Mutating a minibinder against a Trichinella DUF5648 protein

The target was a DUF5648 domain-containing protein from Trichinella.

Target sequence: MNLLFFFIFYNFCLADGVPRILKNLYRLYDNLNRSNLLLTDRIEYEKMSKDPRYTDLGTIGSISPEEDPMCPELLPIYCIYSPLKRSHYYITDELLLKVRLSEGYENKGIIGYAAPGYGACDAFTRIYEFYSPYSGVIQFADLEWAEKFMRGQGGHAYQAQLCLFGQ

Starting binder sequence: SKLNKMRYEAGIMLPPEEADKVWKEVNKLLKEGNEEKAVDRLVEAMKKYAPGMSEFLESQAKEIRKEIKKRK

The two are predicted to dock like this:
Amino acid sequence: MNLLFFFIFYNFCLADGVPRILKNLYRLYDNLNRSNLLLTDRIEYEKMSKDPRYTDLGTIGSISPEEDPMCPELLPIYCIYSPLKRSHYYITDELLLKVRLSEGYENKGIIGYAAPGYGACDAFTRIYEFYSPYSGVIQFADLEWAEKFMRGQGGHAYQAQLCLFGQ
Amino acid sequence: SKLNKMRYEAGIMLPPEEADKVWKEVNKLLKEGNEEKAVDRLVEAMKKYAPGMSEFLESQAKEIRKEIKKRK
Repeated sequence: MNLLFFFIFYNFCLADGVPRILKNLYRLYDNLNRSNLLLTDRIEYEKMSKDPRYTDLGTIGSISPEEDPMCPELLPIYCIYSPLKRSHYYITDELLLKVRLSEGYENKGIIGYAAPGYGACDAFTRIYEFYSPYSGVIQFADLEWAEKFMRGQGGHAYQAQLCLFGQ
Repeated sequence: SKLNKMRYEAGIMLPPEEADKVWKEVNKLLKEGNEEKAVDRLVEAMKKYAPGMSEFLESQAKEIRKEIKKRK
């Protein structure tokens, strides 16, 4: 009895017995300020998604709320805010973060962590980041749209790939 | 929805003044229940500014119309 209970409990704990808590990442597009808004709070997302100012893009995947020692390559996703543009932006490049902060952007913190490449940390939901010169935002695109943008169609400039967790 | 994906793409692909105009017109059509006309308006605007994507845009519109039909 005790040995079997200890073995079961021990294996549960050693097999990462506390499941990683993942957060859904919800996306709205702010048509007034021409910028993406990423949210992890479902109540706030549902409230804002009813406002016609925003285009509701649903969930784009899940992110980790914290670092994972078993996957040190996870990248923090920083949220920064421009008071002049009244817009939020999302970056993982820490050198770019330093530049943006020196330019007057406000650091709103890390919204979560995602993988730098497909399959890393078991993150298999690819999103592609493009810069749109007209809106000044990083666009997140699925494979079909990303294929066209990677060929230079639509005027977008490829920035990076990021991989989210499944839903 | 695929319709909302196309609305988003138009908003970032088009020049700002055209994007604002299209966004307002599409919102009006959607408020009136005219999803298919909203798709037509989006495709029309995007093809004007990205004629090399015309075939792709029509393919996306076809998929959106399938989604509209399934909801009815």

Every structure and every verdict on binding below was computed, and none was measured in an experiment.

The first variant combined E9→F, I12→V and W23→R. In the binder's first helix, E9 had hydrogen-bonded to target Q139 and rested against W145 and F149, while I12 had touched target Y29, Q139 and H156, its backbone bonded to S132. W23, in the second helix, had lain against target N31 and R53. Predicted binding improved, and all three mutations were carried forward. F9 packed against target F130 and W145, V12 met target Y29 and I138 and added a backbone hydrogen bond to S135, and R23 retained target N31. A phenyl ring plausibly suited that aromatic patch better than a carboxylate, but no single mutation could be credited.

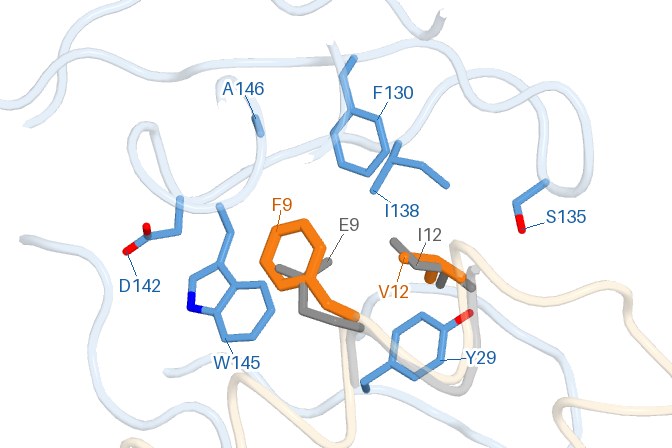
I12→V and E9→F, with old side chains in gray, new ones in orange, and target residues including Y29, F130, I138 and W145 in blue. Dashes in these pictures mark polar contacts in a single prediction; the text counts only contacts that most of the models share.

Next came P16→D, at a second-helix proline that had rested on target R34. This reduced predicted binding, so proline stayed. The aspartate formed a salt bridge with R34, while binder V12 lost contact with target I138. An exposed salt bridge often earns little, and it may not have repaid the loss of proline's rigidity near the start of a helix.

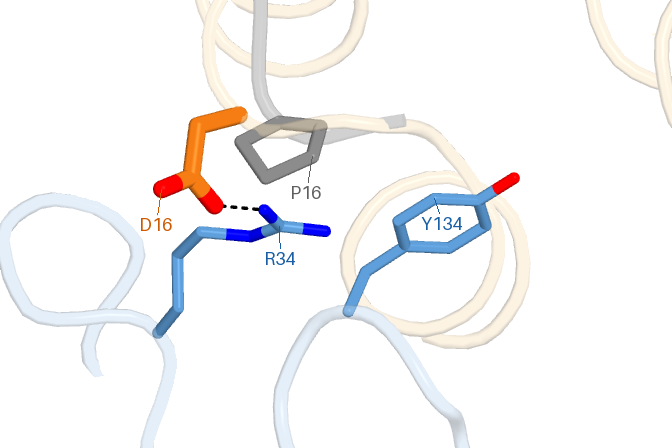
P16→D beside target R34 and Y134.

F9→Y, V12→A and M13→L were then made together in the first helix. F9 had touched target F130 and W145, V12 target Y29 and I138, and M13 target F149. Predicted binding was reduced and the set was dropped. Y9 met target A141, W145 and F149 and bonded to the D142 backbone, A12 no longer reached target Y29, and L13 lay against target H156. Binder Q60 also stopped packing against target W145. Any of these rearrangements could have been responsible.

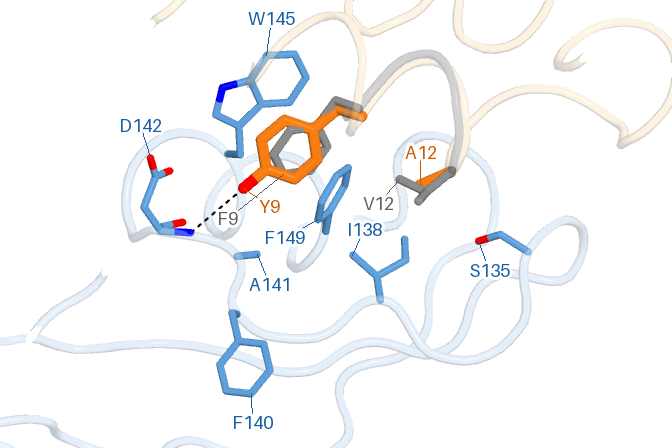
V12→A and F9→Y near target I138, D142, W145 and F149.

Y8→L replaced a first-helix tyrosine that had hydrogen-bonded to target R27 and packed against R27, Y29 and L57. The result was a reduction in predicted binding. Leucine still reached target Y29 and L57 but lost R27 entirely, suggesting that the site needed the ring's reach or its hydroxyl as well as hydrophobic bulk. Tyrosine was retained.

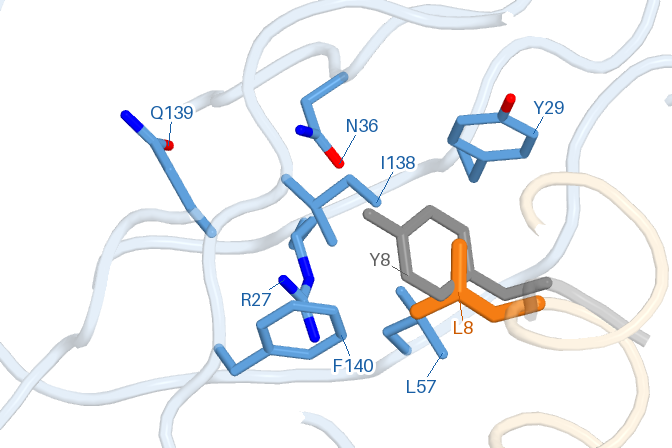
Y8→L among target residues including R27, Y29 and L57.

In the loop after the first helix, L14→M changed a residue that had only grazed target Y134. Predicted binding improved, making this the best design so far. Methionine made equally little contact with Y134, but binder Y8 gained a hydrogen bond and packing with target Q139, and binder V12 traded target I138 for Q139. The benefit was probably indirect, with the flexible, unbranched side chain letting the neighbouring helix settle differently.

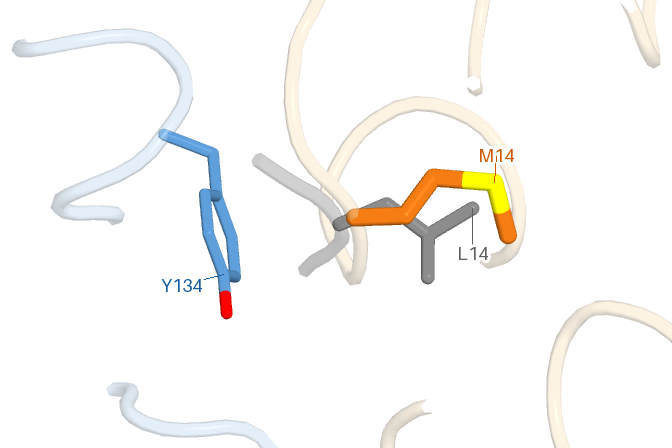
L14→M next to target Y134.

K5→R swapped one positive residue for another in the first helix, where lysine had formed a salt bridge with target D142 and leaned on W145. The swap reduced predicted binding and was discarded. Arginine preserved the salt bridge but not the tryptophan contact, so lysine's hydrocarbon stem seems to have contributed alongside its charge.

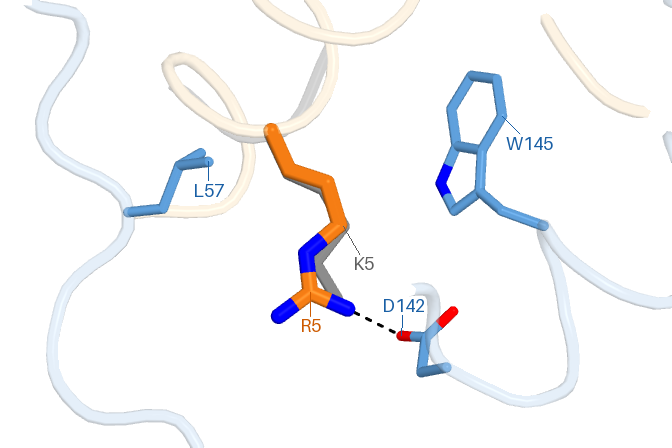
K5→R with target L57, D142 and W145.

F9→Y was then tried alone. In the best design so far, F9 sat against target A141, W145 and F149. Predicted binding was essentially unchanged, and phenylalanine remained. Tyrosine touched the same residues, although binder K5 lost target W145 and binder P15 lost target Y134. The ring apparently did the work, with no net benefit from the hydroxyl.

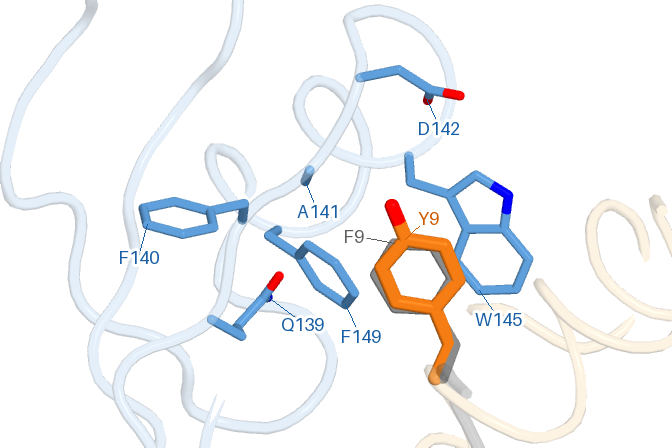
F9→Y near target A141, W145 and F149.

In the fourth helix, F56→L altered a residue lying across target E144, W145 and K148. This left predicted binding about the same, and it was not adopted. Leucine covered the same target residues, which suggested that a sizeable hydrophobic side chain sufficed here, aromatic or not.

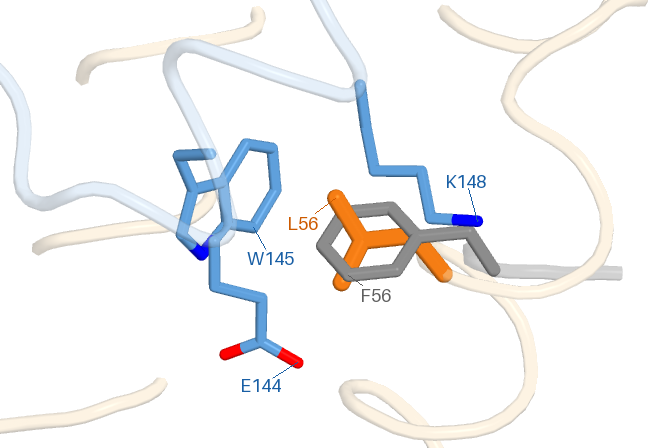
F56→L alongside target E144, W145 and K148.

Another variant combined the loop reversion M14→L with E55→D and K70→A in the fourth helix. M14 had brushed target Y134, and the other two had made no lasting target contact. Predicted binding was reduced, so none was kept. L14 skimmed target R34 and Y134, binder P16 gained target Y134, and binder Y8 lost its packing against target Q139. That fitted the earlier benefit of methionine, although the other mutations may have mattered too, since aspartate favors helices less than glutamate does.

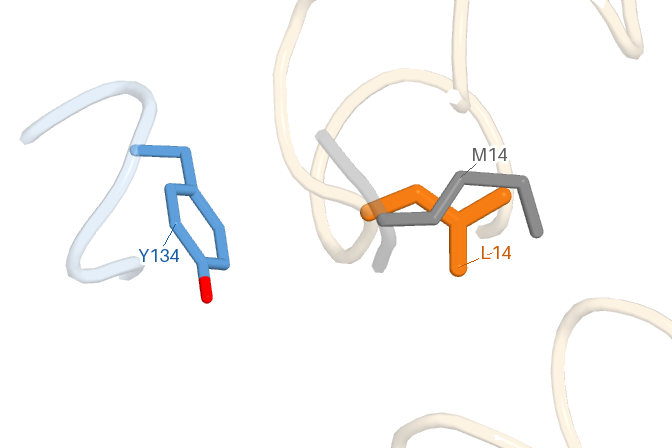
M14→L beside target Y134.

K2→S, F9→S and M46→L followed. In the first helix, K2 had scarcely reached target E144 and F9 had contacted target A141, W145 and F149, while M46 in the third helix had touched target W145. Predicted binding was greatly reduced, and the variant was set aside. S2 grazed target W145, S9 still touched target W145 and F149, and L46 shifted to target F149. Binder Y49 picked up target Y134, but binder Y8 lost its hold on target Q139 and the F140 backbone. Replacing a ring with a small polar group was a likely cause, though it was not isolated.

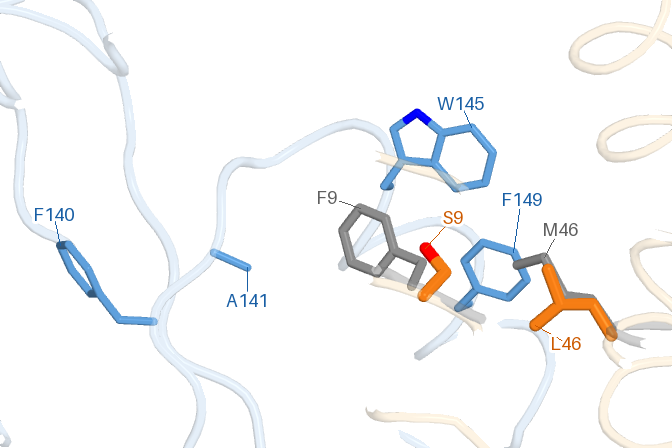
F9→S and M46→L with target F140, A141, W145 and F149.

The next combination was N4→K, F9→M and F56→S. N4, in the first helix, had touched target T55 and hydrogen-bonded to the D56 backbone, while the two phenylalanines had both packed against target W145 and its neighbours. A large reduction in predicted binding ruled this variant out. The binder could not be placed on the target with confidence, so there were no new contacts to interpret. Removing both rings from around W145 may have been too much.

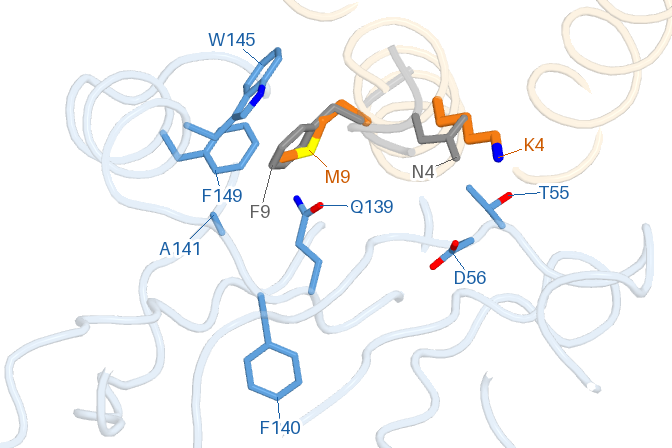
F9→M and N4→K, shown with target residues including T55, D56, W145 and F149.

M13→I changed only the methionine at the end of the first helix, which had rested on target F149. Predicted binding was sharply reduced, and methionine stayed. Isoleucine still touched F149, but binder Y8 lost its hydrogen bond to the target F140 backbone, and binder M53 lost target Q153. Isoleucine branches close to the backbone, and that bulk may have disturbed how the binder sat.

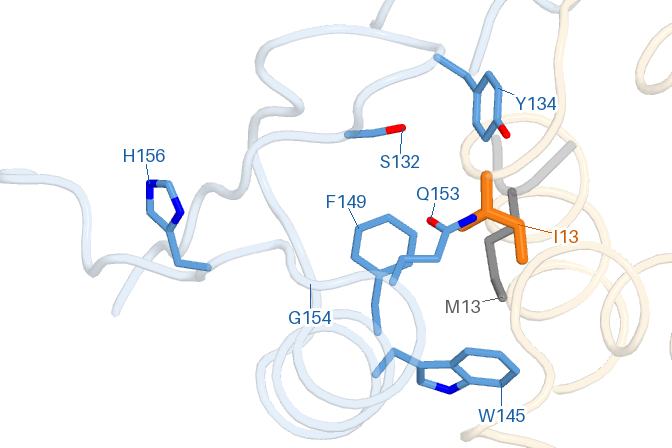
M13→I near target F149, Q153 and H156.

V12→Y, R23→Q and Q60→D were tested as a group. V12 had packed against target Y29 and Q139 with its backbone bonded to S132, and R23 had touched target N31. Q60, in the fourth helix, had hydrogen-bonded to target E144 and contacted W145. Together they reduced predicted binding severely and were dropped. No reliable bound arrangement emerged. Tyrosine may have been too large for its site, or aspartate may have been repelled by target E144, but both ideas were conjecture.

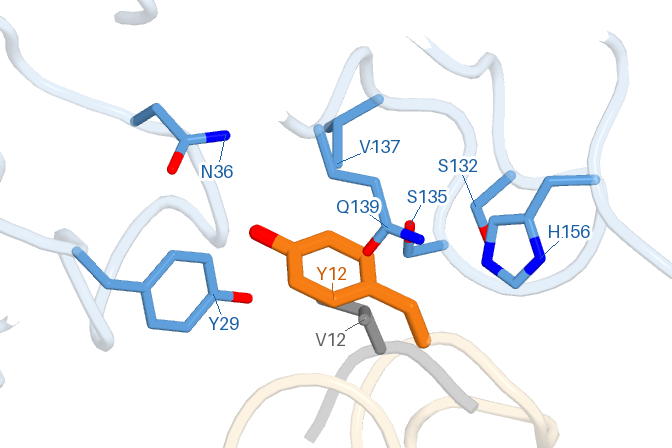
V12→Y with target residues including Y29, S132, Q139 and H156.

Then came N4→D, Y8→F and P16→A. N4 had engaged target T55 and D56, and P16 target R34. Y8 had hydrogen-bonded to target R27, Q139 and the F140 backbone while also packing against Y29 and L57. Predicted binding was reduced, leaving the best design so far in place. D4 made only glancing contacts, F8 stayed packed but without the hydrogen bonds, and A16 still met target R34. New backbone bonds, from binder V12 to target S135 and from binder M14 to target R34, apparently did not compensate. The polar contacts lost at positions 4 and 8 were plausible causes, as was the missing proline.

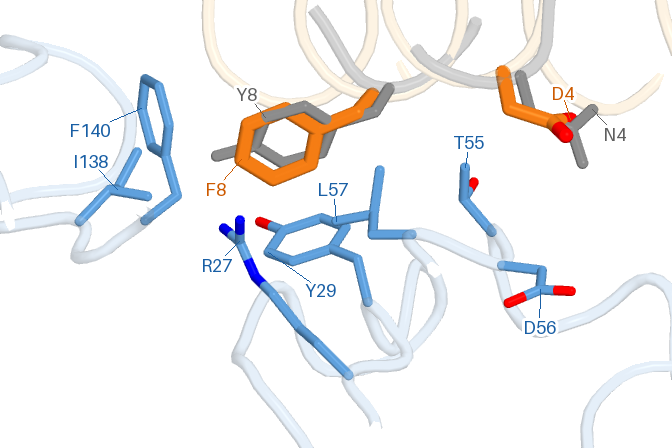
Y8→F and N4→D near target R27, Y29, T55, D56 and F140.

V12→A, on its own, shortened the valine that had packed against target Y29 and Q139 and bonded through its backbone to S132. Predicted binding was strongly reduced, and alanine was rejected. It kept the backbone bond and the Q139 contact but no longer reached Y29. Whether that small difference caused so large a drop was unclear.

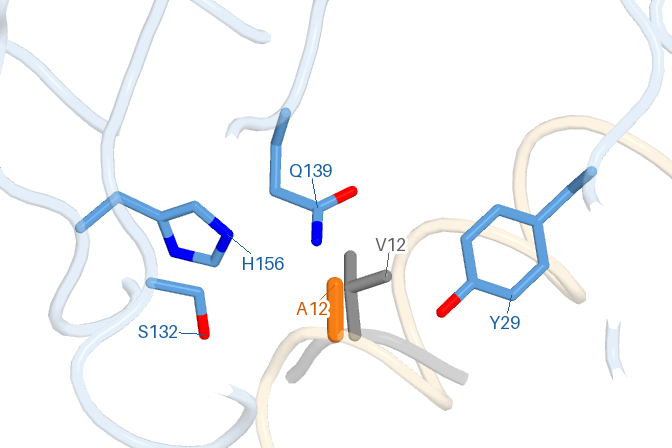
V12→A with target Y29, S132, Q139 and H156.

V12→G removed that same side chain from its place against target Y29 and Q139. Predicted binding improved, and glycine was kept. G12 retained only the backbone bond to target S132. Binder Y8 gained a hydrogen bond to target N36 and now bonded to Q139 through its backbone instead of its side chain. Binder F9 gained packing against target Q139, while binder P15 lost target Y134. Because glycine also gave up target Y29, that loss alone could not explain the alanine result. Having no side chain may have allowed a closer fit of the helix, whereas alanine offered neither that fit nor valine's packing.

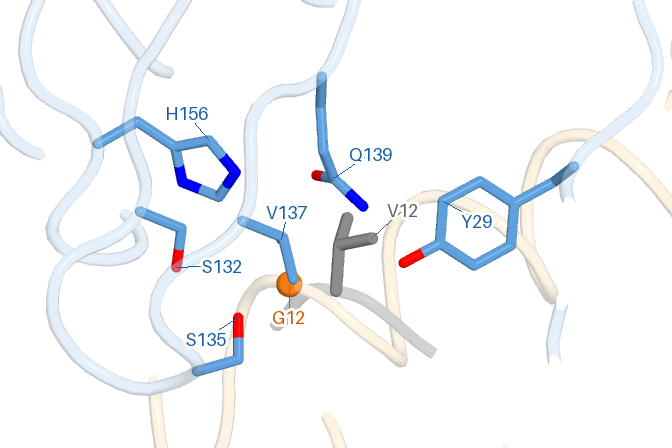
V12→G with target residues including Y29, S132, Q139 and H156.

That variant was the best overall. It carried E9→F, I12→G, L14→M and W23→R, its interface was modelled with confidence, and its predicted binding was greatly improved over the start.

Final binder sequence: SKLNKMRYFAGGMMPPEEADKVRKEVNKLLKEGNEEKAVDRLVEAMKKYAPGMSEFLESQAKEIRKEIKKRK

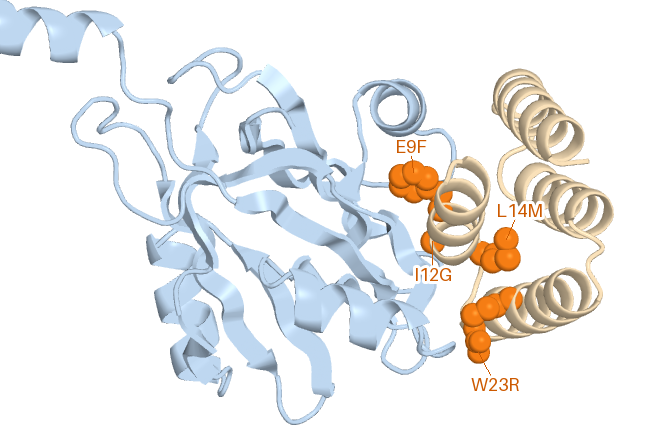
The whole final complex, with the target in pale blue, the binder in pale orange, and side chains that differ from the start as orange spheres.

Overall, the predictions favored an interface built around binder positions 8 and 9. Position 8 did best as tyrosine, packing against target R27, Y29 and L57 while hydrogen-bonding to N36, Q139 and F140. Position 9 suited an aromatic ring, phenylalanine or tyrosine, against target W145 and F149. Binder K5, M46, M53, F56, L57 and Q60 surrounded that same tryptophan, with leucine also tolerated at 56 and lysine preferred to arginine for pairing with target D142. Glycine was favored at binder position 12, followed by valine, along with methionine at 13 and 14 and proline at 16. Binder N4, R23 and Q60 supplied polar side chains at the interface, though none was tested alone.

The predictions argued against leucine at binder position 8, alanine at 12, isoleucine at 13 and aspartate at 16. Less certainly, because the mutations came in groups, they also disfavored a bulky ring at 12, small polar residues facing target W145, and an acidic residue beside target E144.